The target was an XRE family transcriptional regulator from Lactobacillaceae, possibly a single domain of the full protein. The binding site lay across several of its helices and the loops next to them.

Target sequence: MPEQTIEDVALEIEIKYKTALSRHKISQKEMAEMLTTKSEKVTPSQVNHAIKGGNEPKSRRIRSQMAKILGIQ

Starting design, an 85-residue minibinder: GPPVDIFVNMIILQVRKLLGPMATDKVLEAYRDAGIKYYNSPEGRRRKAEIDALAERSGGYSSETMRELAKELIKKYPHILKLAN

Co-folded model of the target and the binder:
């Protein structure tokens, strides 16, 4: 198996999520608006941080919801 | 599937695209509120369950599907468009 660095894994996440956003023609700002609810505000910076591989609970929730919406496996 | 509020936000993105200049903040917020009420009703829950099932077997929520739901919402609440004036 090829060895991967943390930076390689983060780049793969970023490419996958940015590609899915582009395919659906949804900007990071629009995604932040879609994910913002009365219980949780999501900013474009937080979407970007999640796409770049942020590992805190909020970033993991954002990626999980984006995966459901955008069909990311 | 996504919770109702996120699901409706996905629809509202398409409402914005369909209505163009008429998609003022007032109009979009009114459609968001109406959509949340509808998709929390018994009829709306059944409709959402159908869409969630489609998304599950087709690997996501397509823009075309969400655009059709946006058209349904506008057709259901045409009076909201008067807020654009």
């Amino acid at each position: 198996m090829p060895e991967q660095t943390i930076e390689d894994v983060a780049l793969e996440i970023e490419i996958k999520y940015k590609t899915a956003l582009s395919r659906h023609k949804i900007s990071q700002k629009e995604m932040a608006e879609m994910l913002t609810t009365k219980s949780e505000k999501v900013t474009p910076s937080q979407v970007n941080h999640a796409i770049k591989g942020g590992n805190e609970p909020k970033s993991r929730r954002i990626r999980s919801q984006m995966a459901k919406i955008l069909g990311i496996q | 599937g996504p919770p109702v509020d996120i699901f409706v936000n996905m629809i509202i993105l398409q409402v914005r695209k369909l209505l163009g200049p008429m998609a003022t903040d007032k109009v979009l917020e009114a459609y968001r509120d109406a959509g949340i009420k509808y998709y929390n009703s018994p009829e709306g829950r059944r409709r959402k369950a159908e869409i969630d099932a489609l998304a599950e077997r087709s690997g996501g929520y397509s823009s075309e599907t969400m655009r059709e739901l946006a058209k349904e919402l506008i057709k259901k609440y045409p009076h909201i468009l008067k807020l654009a004036n």

The site comprised target residues between His24 and Lys38 and between Gln65 and Gly71. Each trial was built on, and compared with, the best design so far, called the reference. All structures and outcomes here were predicted from modeled interfaces, and none was measured.

## Trial 1: Leu13 to Met

Leu13, on the binder's first helix, lay against target Ile26 and Glu30 and was changed to Met. The substitution was computed to be favorable and was kept. Met13 still met Glu30 but exchanged Ile26 for target Met34, which suggested that reaching Met34 was useful.

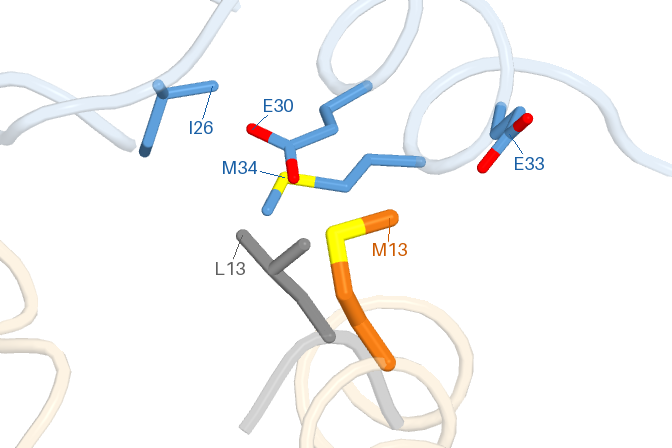
Leu13 to Met, with the old side chain in gray, the new one in orange, and target Ile26, Glu30, Glu33 and Met34 in blue. Each close-up shows one of several predicted models, with close polar atoms joined by dashes; the text goes by what most predictions agree on, which may be fewer bonds.

## Trial 2: Ile6 to Thr

Thr replaced Ile6, a first-helix residue packed against target Leu35, Thr37 and Gln65. This was predicted to destabilize the complex greatly. Thr6 only grazed target Met34, Leu35, Thr37 and Ile69, probably being too small and polar to fill this largely hydrophobic patch.

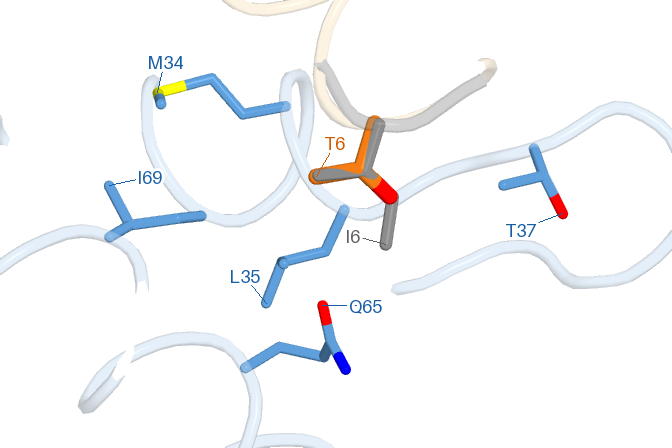
Ile6 to Thr, with target Met34, Leu35, Thr37, Gln65 and Ile69.

## Trial 3: Met10 to Glu

One turn along, binder Met10 rested on target Met34 and Ile69. Changing it to Glu was predicted to be strongly deleterious. Glu10 retained only Met34, while binder Tyr61 left target Lys68 and gained a backbone hydrogen bond to target His24. A charge among nonpolar groups and the disturbance at Tyr61 were both plausible costs.

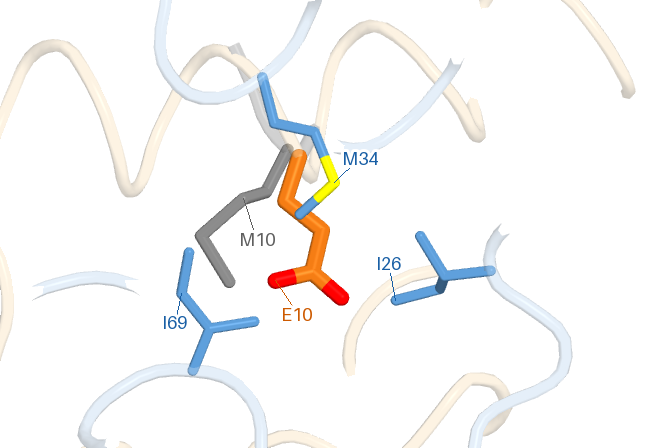
Met10 to Glu, with target Ile26, Met34 and Ile69.

## Trial 4: Asp5 to Thr

Asp5, early in the binder's first helix, leaned on target Thr37. Its replacement by Thr was expected to reduce affinity. Thr5 hardly reached Thr37, perhaps because a side chain that branches close to the backbone extends less far toward that loop.

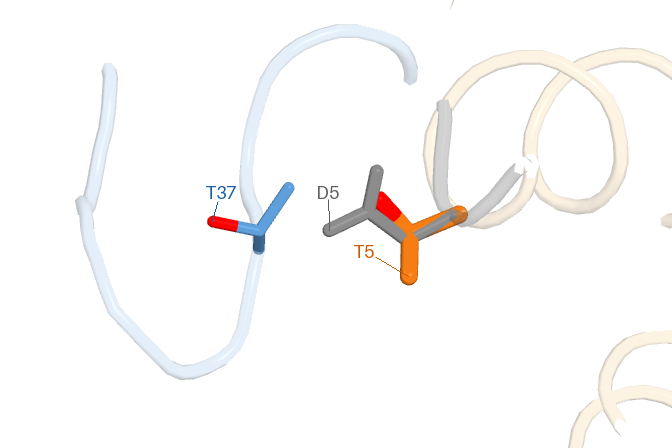
Asp5 to Thr, beside target Thr37.

## Trial 5: Asn9 to Ile

Ile was substituted for Asn9, which projected from the first helix to pack against target Met34 and hydrogen-bond to the backbone of Met34 and Thr36. The change was computed to be highly unfavorable. The binder could no longer be placed reliably, so no new contacts could be read. The likely cause was that an Ile side chain cannot form those hydrogen bonds.

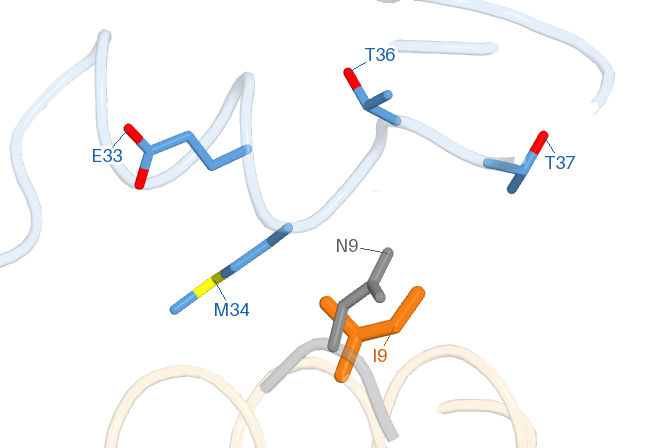
Asn9 to Ile, with target Glu33, Met34, Thr36 and Thr37.

## Trial 6: Ser63 to Gln

Ser63, on the binder's fourth helix, had no consistent contact with the target and was changed to Gln. This was predicted to stabilize the complex, and Gln63 joined Met13 in the reference. It hydrogen-bonded to the backbone of target His24 and Lys25, apparently spanning a gap too wide for Ser.

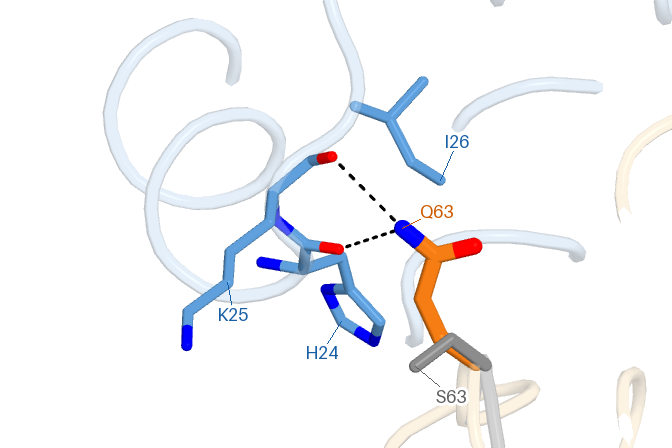
Ser63 to Gln, with target His24, Lys25 and Ile26.

## Trial 7: Arg16 to His

Binder Arg16, on the first helix, formed a salt bridge with target Glu33. Substituting His was predicted to be neutral, and the reference stood. His16 found no lasting partner, and binder Arg32 came near the similarly charged target Lys38. The bridge seemed to contribute little, as is common for ion pairs exposed to water.

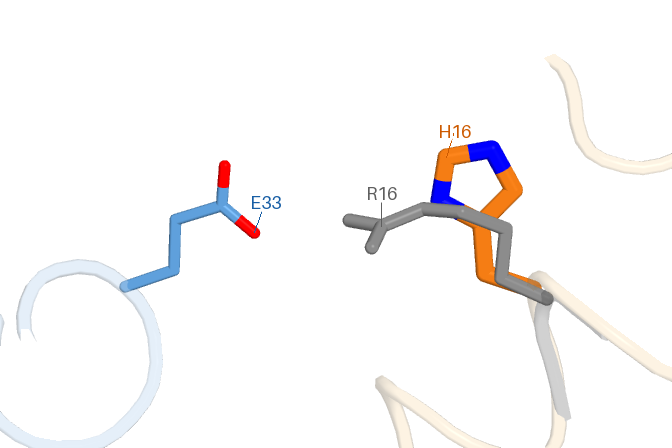
Arg16 to His, beside target Glu33.

## Trial 8: Asn9 to Ala

Binder Asn9, hydrogen-bonded to the backbone of target Met34 and Thr36, was shortened to Ala. This was expected to reduce affinity sharply. No dependable binding arrangement emerged. With small and large nonpolar replacements faring alike, loss of the amide was a better explanation than crowding.

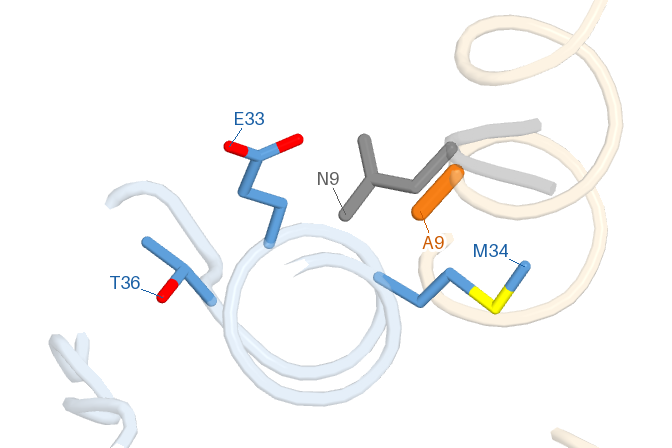
Asn9 to Ala, with target Glu33, Met34 and Thr36.

## Trial 9: Met13 to His

His took the place of binder Met13, which contacted target Glu30 and Met34. The substitution was computed to make little difference and was not kept. His13 covered the same residues, suggesting that this role did not require Met. Binder Met10 lost its contact with Met34 and binder Gln63 lost its hydrogen bonds, so those interactions were either dispensable here or offset, perhaps by new packing of Gln63 against target Ile26.

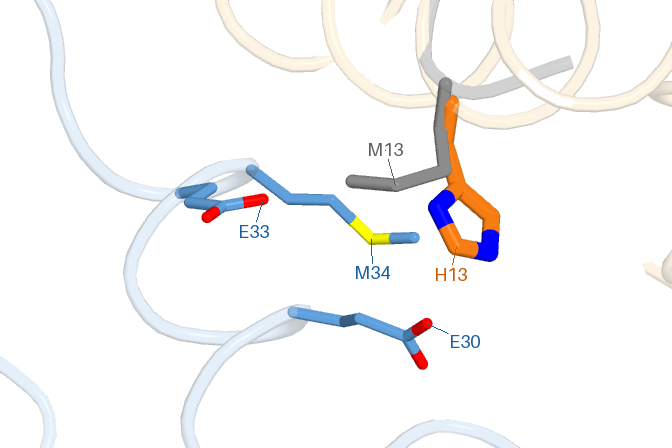
Met13 to His, with target Glu30, Glu33 and Met34.

## Trial 10: Gly60 to Leu

Gly60, in a binder loop, lightly brushed target His24 and the stretch from Lys68 to Gly71. Leu at this position was predicted to destabilize the complex severely. Leu60 packed against His24, and binder Asn9 gained a hydrogen bond to the backbone of target Glu33. However, binder Tyr61 lost its packing with target Lys68 and Ile69, and binder Ile6 with target Gln65. The loop may have needed the small size or backbone freedom of Gly to seat Tyr61.

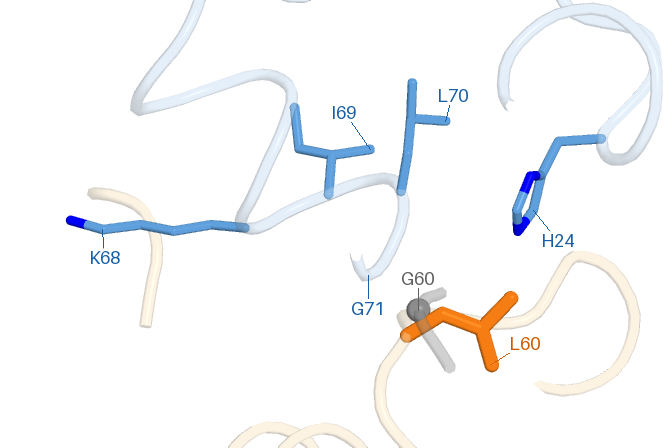
Gly60 to Leu, with target His24, Lys68, Ile69, Leu70 and Gly71.

## Trial 11: Ile6 to Phe

Binder Ile6, which in this reference sat against target Leu35 and Gln65, was enlarged to Phe. The change was computed to be very unfavorable. The binder's position became uncertain, plausibly because the ring did not fit. Together with the Thr result, this pointed to a narrow tolerance for size and shape.

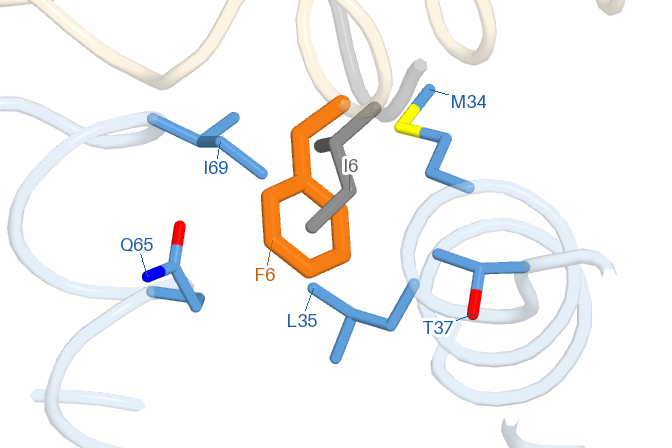
Ile6 to Phe, with target Met34, Leu35, Thr37, Gln65 and Ile69.

## Trial 12: Met10 to Gly

Changing binder Met10 to Gly removed the side chain that lay on target Met34 and Ile69. The substitution was predicted to be neutral, and Met was retained. Gly10 made only faint contact with Met34. Met10's packing therefore appeared dispensable, and the penalty for Glu more likely came from what it introduced than from what it removed.

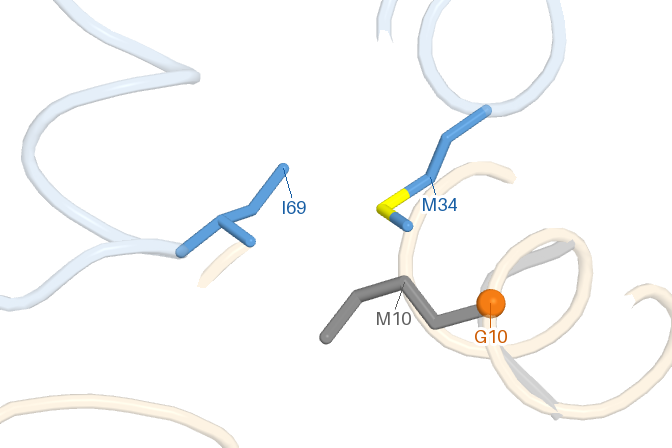
Met10 to Gly, with target Met34 and Ile69.

## Trial 13: Met10 to Trp

The same Met10, still against target Met34 and Ile69, was next changed to Trp. This was expected to reduce affinity greatly. Trp10 kept both partners and added target Ile26, but binder Tyr61 again traded its packing on target Lys68 for a backbone hydrogen bond to target His24. The bulky ring may have gained local contact at the expense of the wider fit.

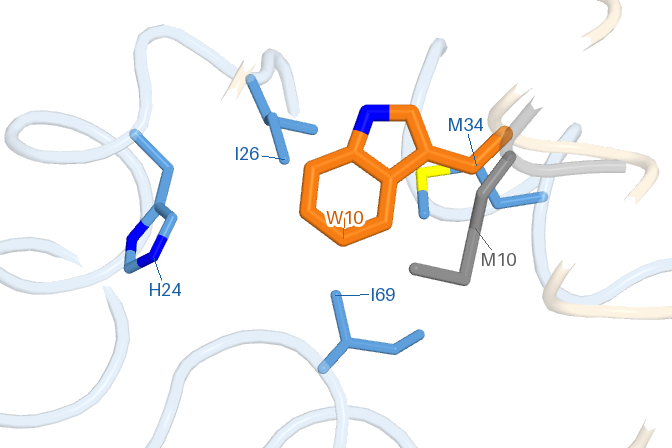
Met10 to Trp, with target His24, Ile26, Met34 and Ile69.

## Trial 14: Ile6 to His and Gly60 to Glu

Binder Ile6, packed against target Leu35 and Gln65, became His, while binder Gly60, which skimmed target His24 and Lys68 to Gly71, became Glu. The pair was predicted to be strongly deleterious. The modeling did not settle on a reliable complex. Both positions had already been sensitive, so the loss could not be assigned to either alone.

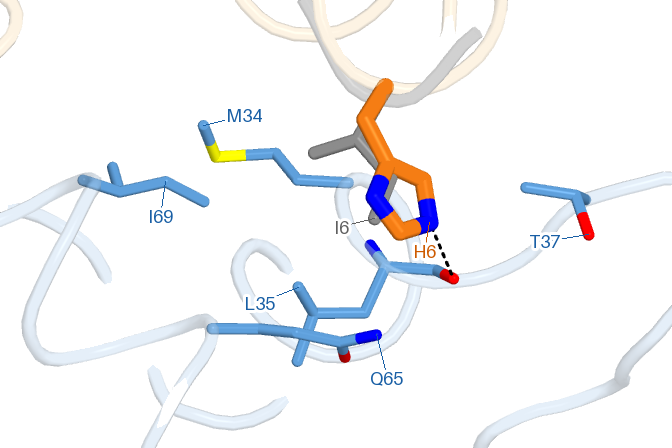
Ile6 to His, with target Met34, Leu35, Thr37, Gln65 and Ile69.

## Trial 15: Gln63 to Pro

Pro replaced binder Gln63, the hydrogen-bonding partner of the target backbone at His24 and Lys25. The substitution was computed to be unfavorable. Pro63 simply packed against His24. Its lack of a polar side chain probably mattered, though its rigid backbone could also have constrained the fourth helix.

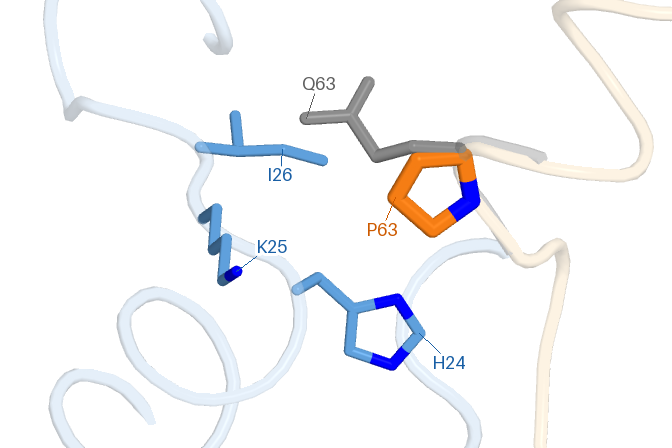
Gln63 to Pro, with target His24, Lys25 and Ile26.

## Trial 16: Arg16 to Lys

Binder Arg16, paired with target Glu33, was exchanged for Lys. Affinity was expected to stay about the same, and Arg remained in the reference. Lys16 kept the positive charge but scarcely contacted Glu33, further evidence that the salt bridge added little.

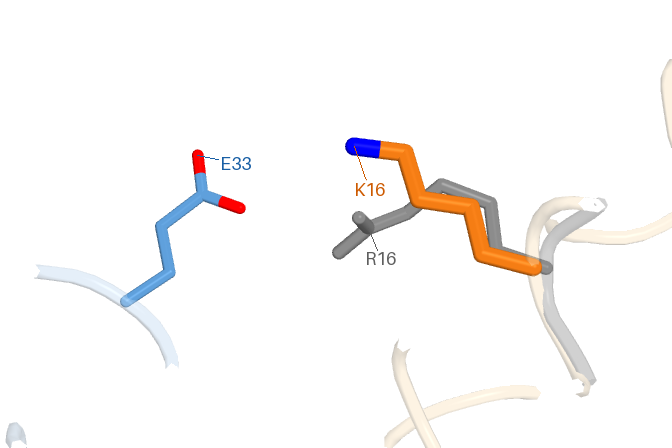
Arg16 to Lys, beside target Glu33.

## Trial 17: Pro2 to Val and Asp5 to Glu

Pro2, in the binder's opening loop, had glancing contact with target Gln65, Lys68 and Ile69 and was changed to Val. Binder Asp5, against target Thr37, became Glu at the same time. Together they were predicted to be beneficial, and both were carried forward. Val2 packed against Lys68, while Glu5 kept Thr37 and hydrogen-bonded to the backbone of target Lys38. The added nonpolar contact, the longer reach of Glu, or both could have been responsible.

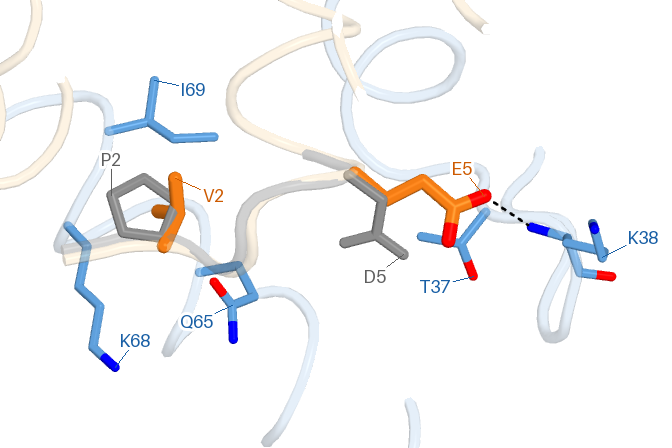
Pro2 to Val and Asp5 to Glu, with target Thr37, Lys38, Gln65, Lys68 and Ile69.

## Trial 18: Glu5 to Trp and Met10 to Gln

Trp replaced binder Glu5, which engaged target Thr37 and Lys38, and Gln replaced binder Met10, which touched target Met34 and Ile69. The combination was predicted to destabilize the complex substantially. Trp5 lay on target Leu35 and Thr37 without the Lys38 hydrogen bond, Gln10 kept the partners of Met, and binder Ile6 shifted from Leu35 to Ile69. The lost bond, the displaced Ile6 and a polar group in a nonpolar patch were possible causes that this trial could not separate.

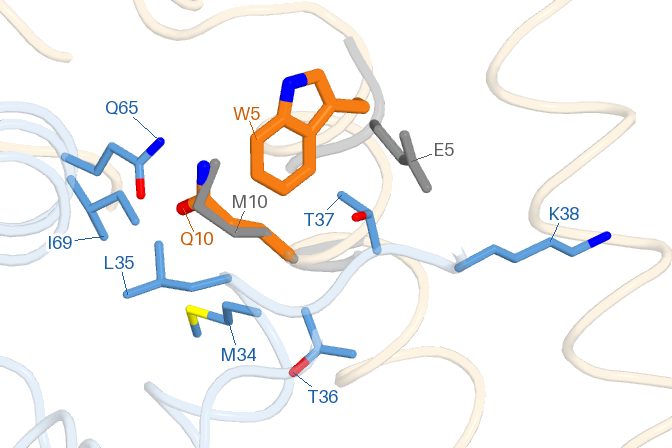
Glu5 to Trp and Met10 to Gln, with target Met34, Leu35, Thr37, Lys38 and Ile69.

## Trial 19: Ala84 to Ser

Ala84, on the binder's fifth helix, made no persistent target contact and was changed to Ser. This was predicted to be neutral and was not adopted. Ser84 also stayed clear of the target, presumably too distant to matter.

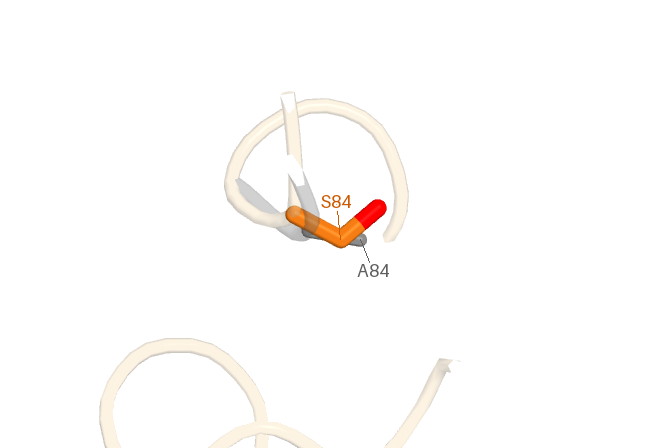
Ala84 to Ser, with no target residue near enough to be drawn.

## The final design

The best design came from trial 17 and carried Pro2 to Val, Asp5 to Glu, Leu13 to Met and Ser63 to Gln. Together these were expected to enhance affinity greatly over the start, and the interface was predicted with confidence.

Final sequence: GVPVEIFVNMIIMQVRKLLGPMATDKVLEAYRDAGIKYYNSPEGRRRKAEIDALAERSGGYSQETMRELAKELIKKYPHILKLAN

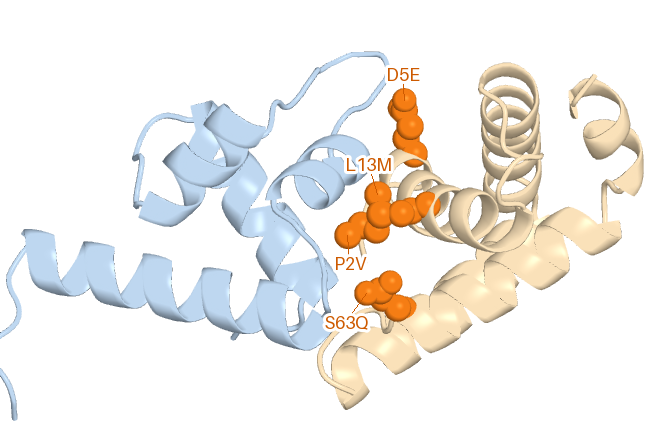
The whole final complex, with the target in pale blue, the binder in pale orange, and side chains that differ from the start as orange spheres.

The predictions favored a binder anchored by its first helix, with the amide of Asn9 bonded to the target backbone at Met34 and Thr36, and the medium-sized, nonpolar Ile6 fitted against target Leu35 and Gln65. They also favored Gly at binder position 60, where neighboring Tyr61 lay on target Lys68 and Ile69. Around this core they preferred side chains with reach: Met or His at 13 toward target Glu30 and Met34, Gln at 63 toward the target backbone at His24 and Lys25, and Val2 with Glu5, tested only as a pair, toward target Lys68 and Lys38.

Binder positions 16 and 84 tolerated the substitutions tried, and position 10 accepted Met or Gly but not charged Glu or bulky Trp. The predictions also argued against Thr at 5, Pro at 63 and, more strongly, a polar or aromatic residue at 6, loss of the amide at 9, or a large side chain at 60.